# Editing a minibinder against DprA

The starting design is an 84-residue minibinder that lays one of its strands alongside a strand of its target, the DNA-protecting protein DprA from Enterobacterales. All structures and outcomes here are computed, not measured.

Target sequence, possibly a single domain: MVDTEIWLRLMSISSLYGDDMVRIAHWLAKQSQIDGLQQTGLTLRQAQRFLSFPRKSIESSLCWLEQPNHHLIPADSEFYPPQLLATTDYPGALFVEGELHALHSFQLAVVGSRAHSWYGERWGRLFCETLATRGVTITSGLARGIDGVAHKAALQVNGVSIAVLGNGLNTIHPRRHARLAASLLEHGGALVSEFPLDVPPLAYNFPRRNRIISGLSKGVLVVEAVVRW

Starting binder: SDYSISVETDEDGNKVVIITIGDNTIRVTSKKEAKDNQYILDIDDDGRDTTVIIKVEGNTVSFLPIDEDTGEEWLFRLIFFDNR

Backbone model:
């Protein structure tokens, strides 16, 4: 059994994921605290990040995990969604707020333009409501634009929706979607992040996050505006 | 596989695009002539006739709703992953 603190420290290393993180976690669990790190194959910068992850952040994360429906799901857990393990760069662990079983449901990712019109919004809503009515979980990034349309459409028909964030779960970004995040939790969904709880939304983390959206999903609905000639 | 996309012909000669997702099925009946895996669906959208072009290409179904008043078009591509 790997101690939660080991997972929390490894998750702070943004360049570490997949089989490498899991292997290192198991190696560290077998070692005395001090000597094992130098034999993991971590770079000096990665090892420094591991060691420097603040004790206060560990303690606050452990407190967060004591709340109902707040989870840390390592990739070696039976609760980890198996479809995500099939991806080469799967996250070694996930923070989850909400219903764990939702992560195992049949999901379709929804991606598209951040800017949208009333016409695109109307049709996006129609498609996502239709899918959610048929029992498909709508999985997206909680971003402005089509992401928000997709989540709201699922909730409108009492469907299940999952939001994968590009920041730690102590922050809902964008702030205008705080109510939307709460609502999806009330409808049997989940908020998911591979980032430490206090990581802010940073531009380079959105591509990392998007791989989880697709990795959880059986397919994707791509929404694009087209200029008619 | 957890999904399928097929096209059938009903008793009236209409083409029906059938999308199966797990245990659930979506059926879209084309009212107009189809060619080259393209189908035309007329929809009453809030009292307005709307044309949707549907294209089936392997693991992908594309929907192109066209607002006939403004010419605004949106492309919705439903793409299923084969190894999931």
């Amino acid at each position: 059994m790997v101690d939660t603190e080991i997972w929390l420290r490894l998750m702070s290393i943004s360049s570490l994921y997949g089989d490498d993180m899991v292997r290192i976690a198991h190696w560290l669990a077998k070692q005395s605290q001090i000597d094992g790190l130098q034999q993991t194959g971590l770079t000096l910068r990665q090892a420094q990040r591991f060691l420097s992850f603040p004790r206060k952040s560990i303690e606050s994360s452990l407190c967060w995990l004591e709340q109902p429906n707040h989870h840390l799901i390592p990739a070696d857990s039976e609760f980890y969604p198996p479809q995500l393990l099939a991806t080469t760069d799967y996250p070694g662990a996930l923070f989850v707020e909400g219903e764990l079983h939702a992560l195992h449901s049949f999901q379709l990712a929804v991606v598209g333009s951040r800017a949208h019109s009333w016409y695109g919004e109307r049709w996006g809503r129609l498609f996502c409501e239709t899918l959610a009515t048929r029992g498909v979980t709508i999985t997206s990034g909680l971003a402005r634009g089509i992401d928000g349309v997709a989540h709201k459409a699922a909730l409108q028909v009492n469907g299940v929706s999952i939001a994968v964030l590009g920041n730690g779960l102590n922050t809902i970004h964008p702030r205008r979607h705080a109510r939307l995040a709460a609502s999806l939790l009330e409808h049997g969904g989940a908020l998911v992040s591979e980032f430490p709880l206090d990581v802010p939304p940073l531009a380079y983390n959105f591509p990392r996050r998007n791989r989880i959206i697709s990795g959880l999903s059986k397919g994707v609905l791509v929404v694009e505006a087209v200029v008619r000639w | 596989s957890d999904y399928s996309i097929s096209v059938e012909t009903d008793e009236d000669g209409n083409k029906v695009v059938i999308i199966t997702i797990g245990d659930n099925t979506i059926r879209v009946t084309s009212k107009k002539e189809a060619k080259d895996n393209q189908y035309i669906l007329d929809i009453d959208d809030d009292g307005r006739d709307t044309t949707v072009i549907i294209k089936v290409e392997g693991n992908t179904v594309s929907f192109l709703p066209i607002d006939e008043d403004t010419g605004e078009e949106w492309l919705f591509r439903l793409i299923f992953f084969d190894n999931r």

The binder's Glu73, Leu75, Arg77, Ile79 and Phe81 pair backbone to backbone with the target between Lys218 and Val226. In between, Trp74 and Phe76 reach toward a target helix bearing Tyr119, Trp123 and Phe127. Binder Ile21 and Asn24 cover a patch around target Phe106 and Arg134. This design is the current lead until a step improves on it.

## F80L/F81M/R84M

What does F80L/F81M/R84M do at the binder's tail?

It brings a predicted loss. Leu80 gives up phenylalanine's contact with target Leu108. Met81 keeps the backbone pairing but no longer reaches target Ser214 or Ser217, and Met84 drops arginine's hydrogen bonds to the target backbone. Any of these could contribute.

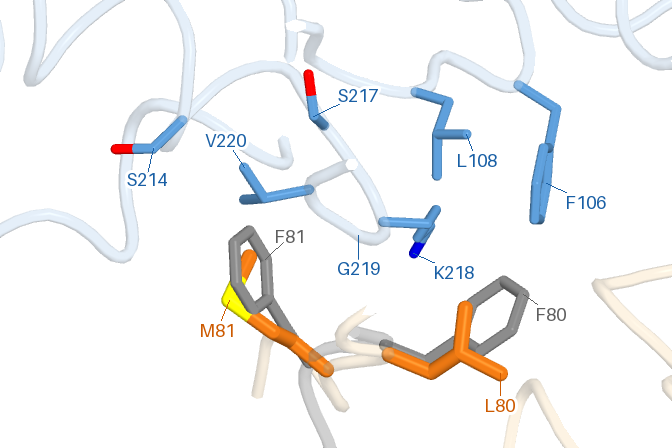
F81M and F80L near target Leu108 and Lys218, with old side chains gray, new ones orange and target residues blue. Throughout, dashed lines are the polar contacts of just the one model drawn; the text goes by what most predictions agree on, which may be fewer bonds.

## L75N/F76N/F81N

How does the paired stretch respond to L75N/F76N/F81N?

The step is predicted to weaken binding greatly, and no reliable pose emerges. In the current lead, Phe76 rests against target Trp123 and Phe127, and Phe81 against target Val220. Small, polar asparagines probably cannot replace that hydrophobic packing.

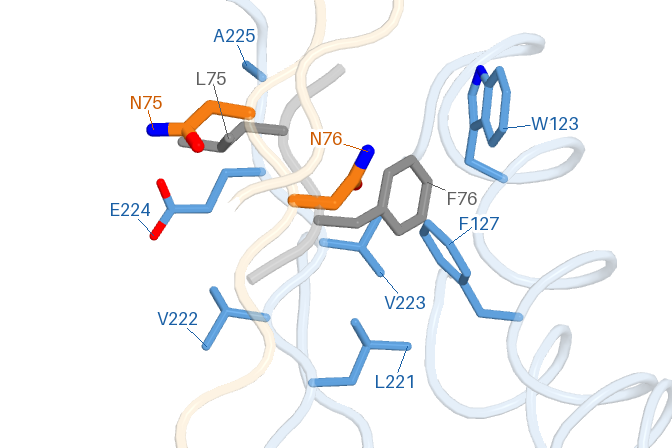
F76N and L75N with target Trp123, Phe127 and Glu224.

## D46E

Does lengthening a loop acid with D46E matter?

Predicted binding is essentially unchanged, and the edit is not kept. Glu46 forms a salt bridge with target Arg122, where aspartate has no lasting contact. Competition from water may leave such a pairing worth little.

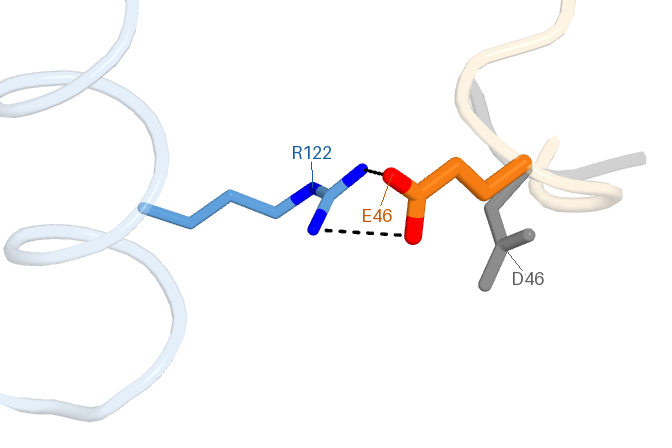
D46E beside target Arg122.

## D67L/L75H/F81N

What follows from D67L/L75H/F81N?

A large predicted loss. Binder His75 and Asn81 preserve their backbone pairing, but Asn81 lacks the ring's packing against target Ser214, Gly219 and Val220. The binder's backbone at 66 and 67 also stops hydrogen bonding to target Tyr119. Strand pairing alone appears insufficient.

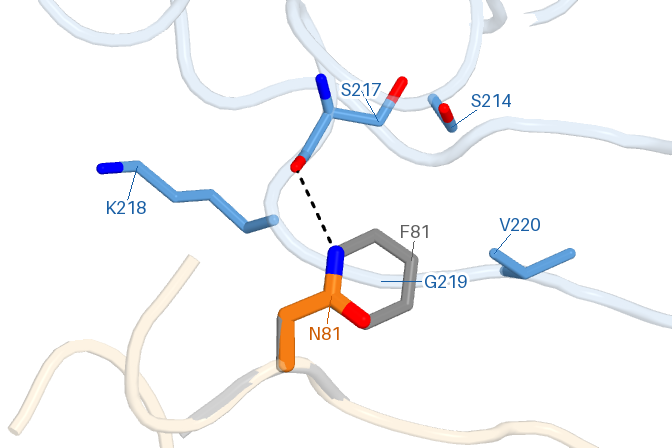
F81N among target Ser214, Ser217, Lys218 and Val220.

## N24K

What happens with N24K alone?

It is predicted to be harmless but no advance, so the current lead stands. Lysine lies against target Arg134 as asparagine does, without the hydrogen bond to its backbone. That bond seems dispensable.

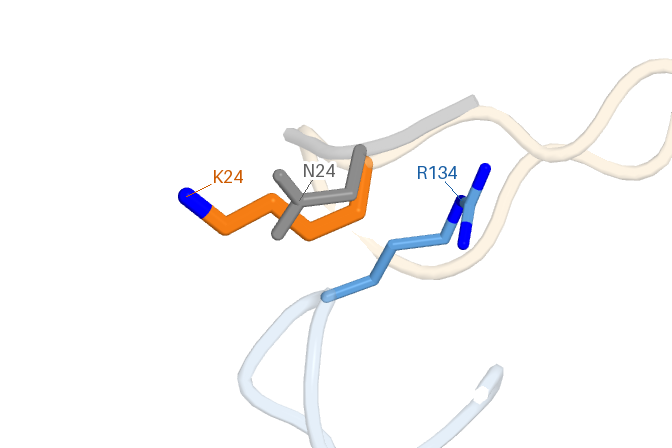
N24K next to target Arg134.

## D2E/F63H/D67P

How does the complex fare with D2E/F63H/D67P?

These edits are predicted to destabilize it severely, leaving the binder's placement uncertain. In the current lead, Asp2 pairs with target Lys218, Phe63 meets target Phe127, and Asp67 makes a backbone hydrogen bond to target Tyr119. Histidine's polarity or proline's rigid backbone, which has no amide hydrogen, could be responsible.

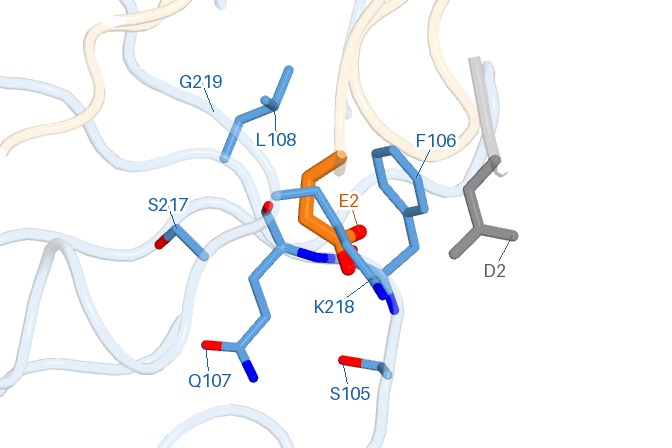
D2E, overlaid on the earlier design's pose, near target Phe106 and Lys218.

## I26M/F76W/F80L

What comes of exchanging hydrophobic residues in I26M/F76W/F80L?

The step is expected to reduce affinity sharply. Trp76 retains phenylalanine's partners and also reaches target Ile146, Met26 shifts from target Arg134 to Leu131, and Leu80 only grazes target Leu108. The larger ring may crowd its pocket, or the thinner packing at 80 may be costly.

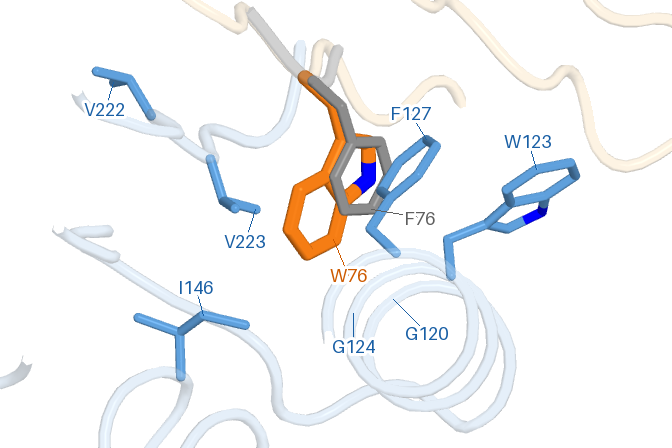
F76W among target Trp123, Phe127, Ile146 and Val223.

## E73Y

What is the effect of trading a charge for a ring with E73Y?

The edit is predicted to be harmful. Tyrosine keeps the backbone bond and packing with target Val226 but forfeits glutamate's salt bridge to target Arg228. Binder Trp74 also loses its hydrogen bond to target Ser117, so the cost may extend beyond the edited site.

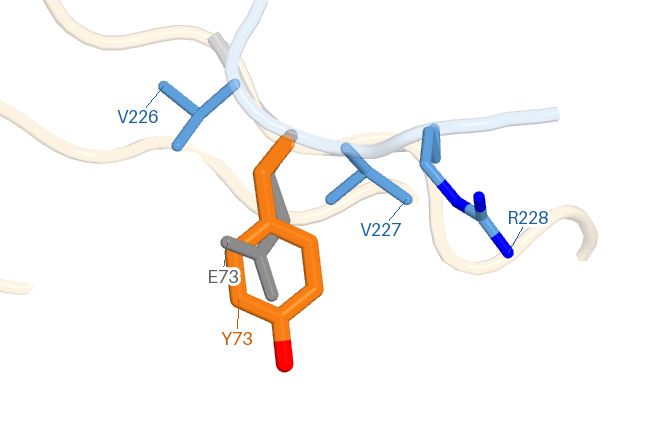
E73Y beside target Val226 and Arg228.

## W74H

How does a smaller ring perform in W74H?

It is predicted to weaken binding. Tryptophan spans the target from His116 and Tyr119 to Val223 and Ala225, and hydrogen bonds to Ser117. Histidine sits against only target Gly120, and its new bond to the backbone of target Glu224 apparently cannot make up for the lost surface.

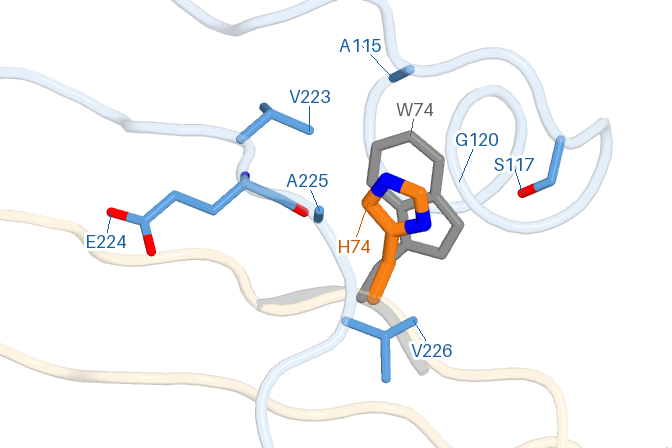
W74H with target Ser117, Gly120 and Glu224.

## R48Y

What does R48Y do at the edge of the interface?

The result is a predicted loss. Tyrosine settles against target Trp118 and Arg122, whereas arginine only brushes Trp118, so the local contacts do not explain it. Elsewhere, binder Glu73 parts from target Arg228, which may contribute.

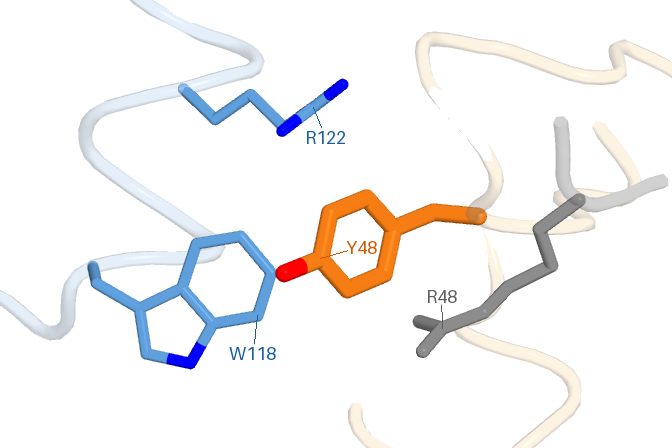
R48Y near target Trp118 and Arg122.

## I21M/N24K/R27E

Where does I21M/N24K/R27E take the design?

To a predicted gain, making this variant the current lead. Met21 keeps isoleucine's contacts with target Phe106 and Val136 and adds Leu131. Lys24 extends past target Arg134 to Gly135 and Val136, while binder position 27 has no lasting target contact before or after.

Flexible methionine plausibly fills this hydrophobic patch better. Since N24K alone changes little, the gain likely involves I21M, R27E or the combination.

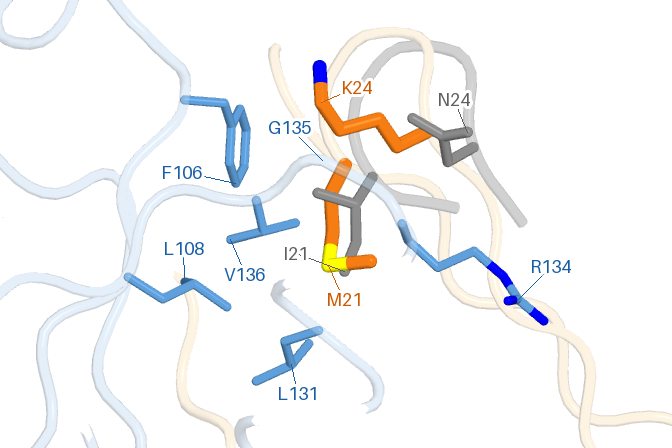
I21M and N24K with target Phe106, Leu131, Arg134 and Val136.

## E73L/L75F/R77V

What if E73L/L75F/R77V makes the current lead's paired strand more hydrophobic?

That is expected to reduce affinity. The backbone bonds survive, and Phe75 joins position 73 against target Val226. However, Val77 loses arginine's salt bridge to target Glu224 and its packing on Val222. With target Glu224 and Arg228 nearby, this face of the strand may be better served by charges.

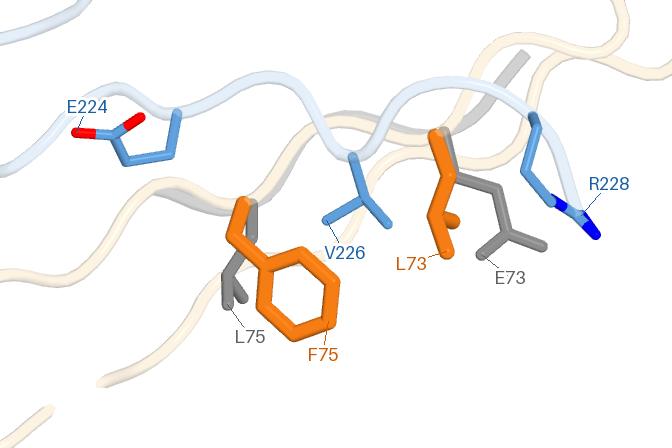
E73L and L75F beside target Glu224, Val226 and Arg228.

## I66F/F76L/F80V

How does redistributing the rings with I66F/F76L/F80V turn out?

It is predicted to be very harmful. Leu76 still meets target Trp123, Phe127 and Val223 but misses Gly124, and Val80 loses target Phe106 and Leu108. Phe66 merely skims target Arg228, and the backbone bonds from binder 66 and 67 to target Tyr119 disappear. The smaller side chains probably leave gaps, though no edit is isolated.

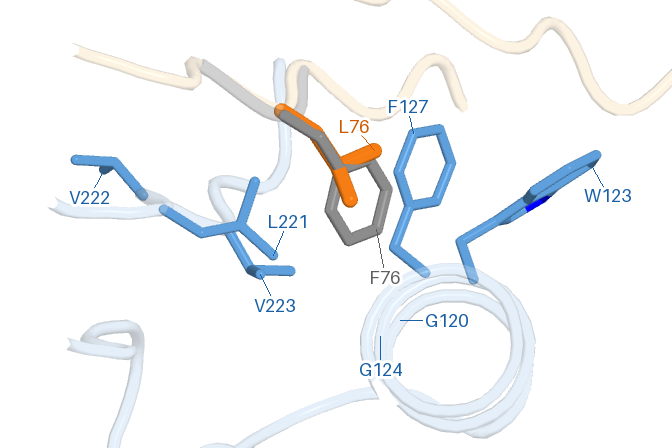
F76L among target Trp123, Gly124, Phe127 and Val223.

## D67N

Does removing a charge with D67N make a difference?

The edit is predicted to be neutral and is not carried forward. Asparagine preserves aspartate's packing and backbone hydrogen bond with target Tyr119, suggesting that the charge itself matters little.

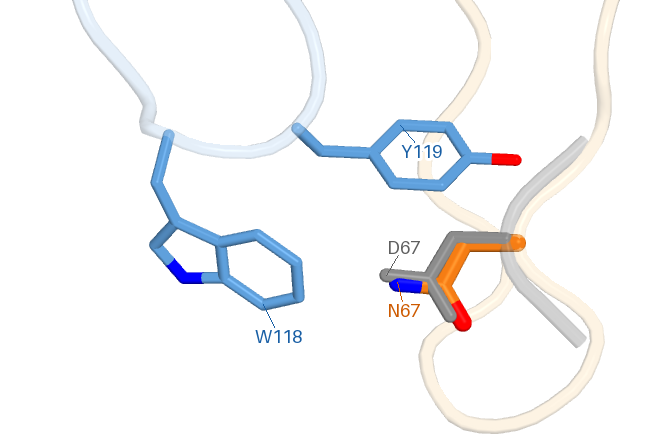
D67N near target Trp118 and Tyr119.

## P65V

What does P65V do within a binder strand?

It is predicted to strengthen binding and joins the current lead. Just before the edit, proline rests on target Trp123; valine touches both Trp123 and Tyr119. Binder Thr50 gains a hydrogen bond to that tyrosine, although binder Trp74 loses its packing there, and Ile43 and Val52 leave Trp123. Valine suits strands and restores a backbone amide hydrogen, which may help the sheet settle against the helix.

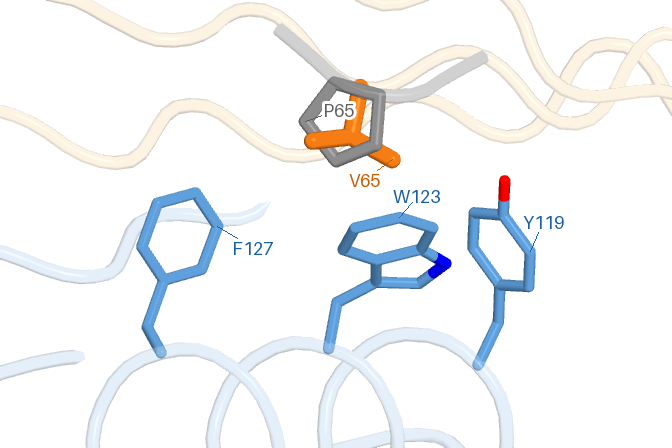
P65V with target Tyr119, Trp123 and Phe127.

## I21M/N24K/R27E/P65V

Which design comes out best overall?

The one carrying I21M/N24K/R27E/P65V, with a large predicted gain over the start.

Final binder: SDYSISVETDEDGNKVVIITMGDKTIEVTSKKEAKDNQYILDIDDDGRDTTVIIKVEGNTVSFLVIDEDTGEEWLFRLIFFDNR

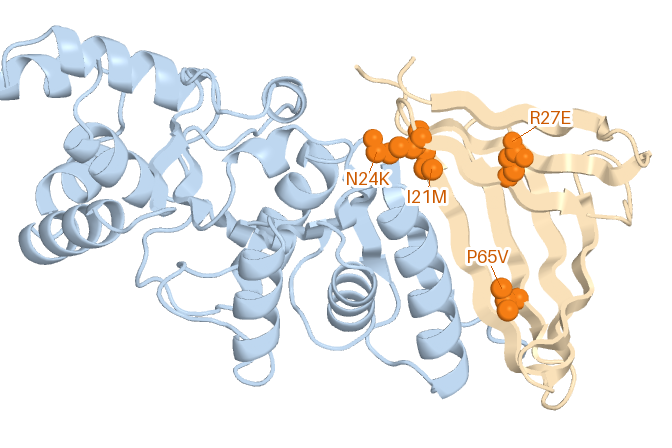
The whole final complex, with the target pale blue, the binder pale orange and the side chains of I21M/N24K/R27E/P65V as orange spheres.

## What does this target want from a binder?

The predictions favor a binder strand paired with target Lys218 through Val226 and furnished with well-fitted aromatic side chains. Binder Trp74 has the most direct support. Phe76 against the helix, Phe80 on target Leu108 and Phe81 near target Val220 also appear important, though they are only ever changed alongside other residues. On the strand's other face, the predictions favor Glu73 and Arg77 opposite target Arg228 and Glu224.

Around that core, they favor valine at binder 65 and intact backbone bonds from 66 and 67 to target Tyr119, with either aspartate or asparagine at 67. They also favor binder Met21, Lys24 and Glu27 as a set, with fuller coverage of target Leu131 and Val136.

They argue against shrinking the aromatic anchors or making them polar, against stripping the strand's charges, and, less certainly, against enlarging Phe76. Extra contacts at the rim are no guarantee either: those from binder Glu46 bring no predicted benefit, and those from Tyr48 come with a predicted loss.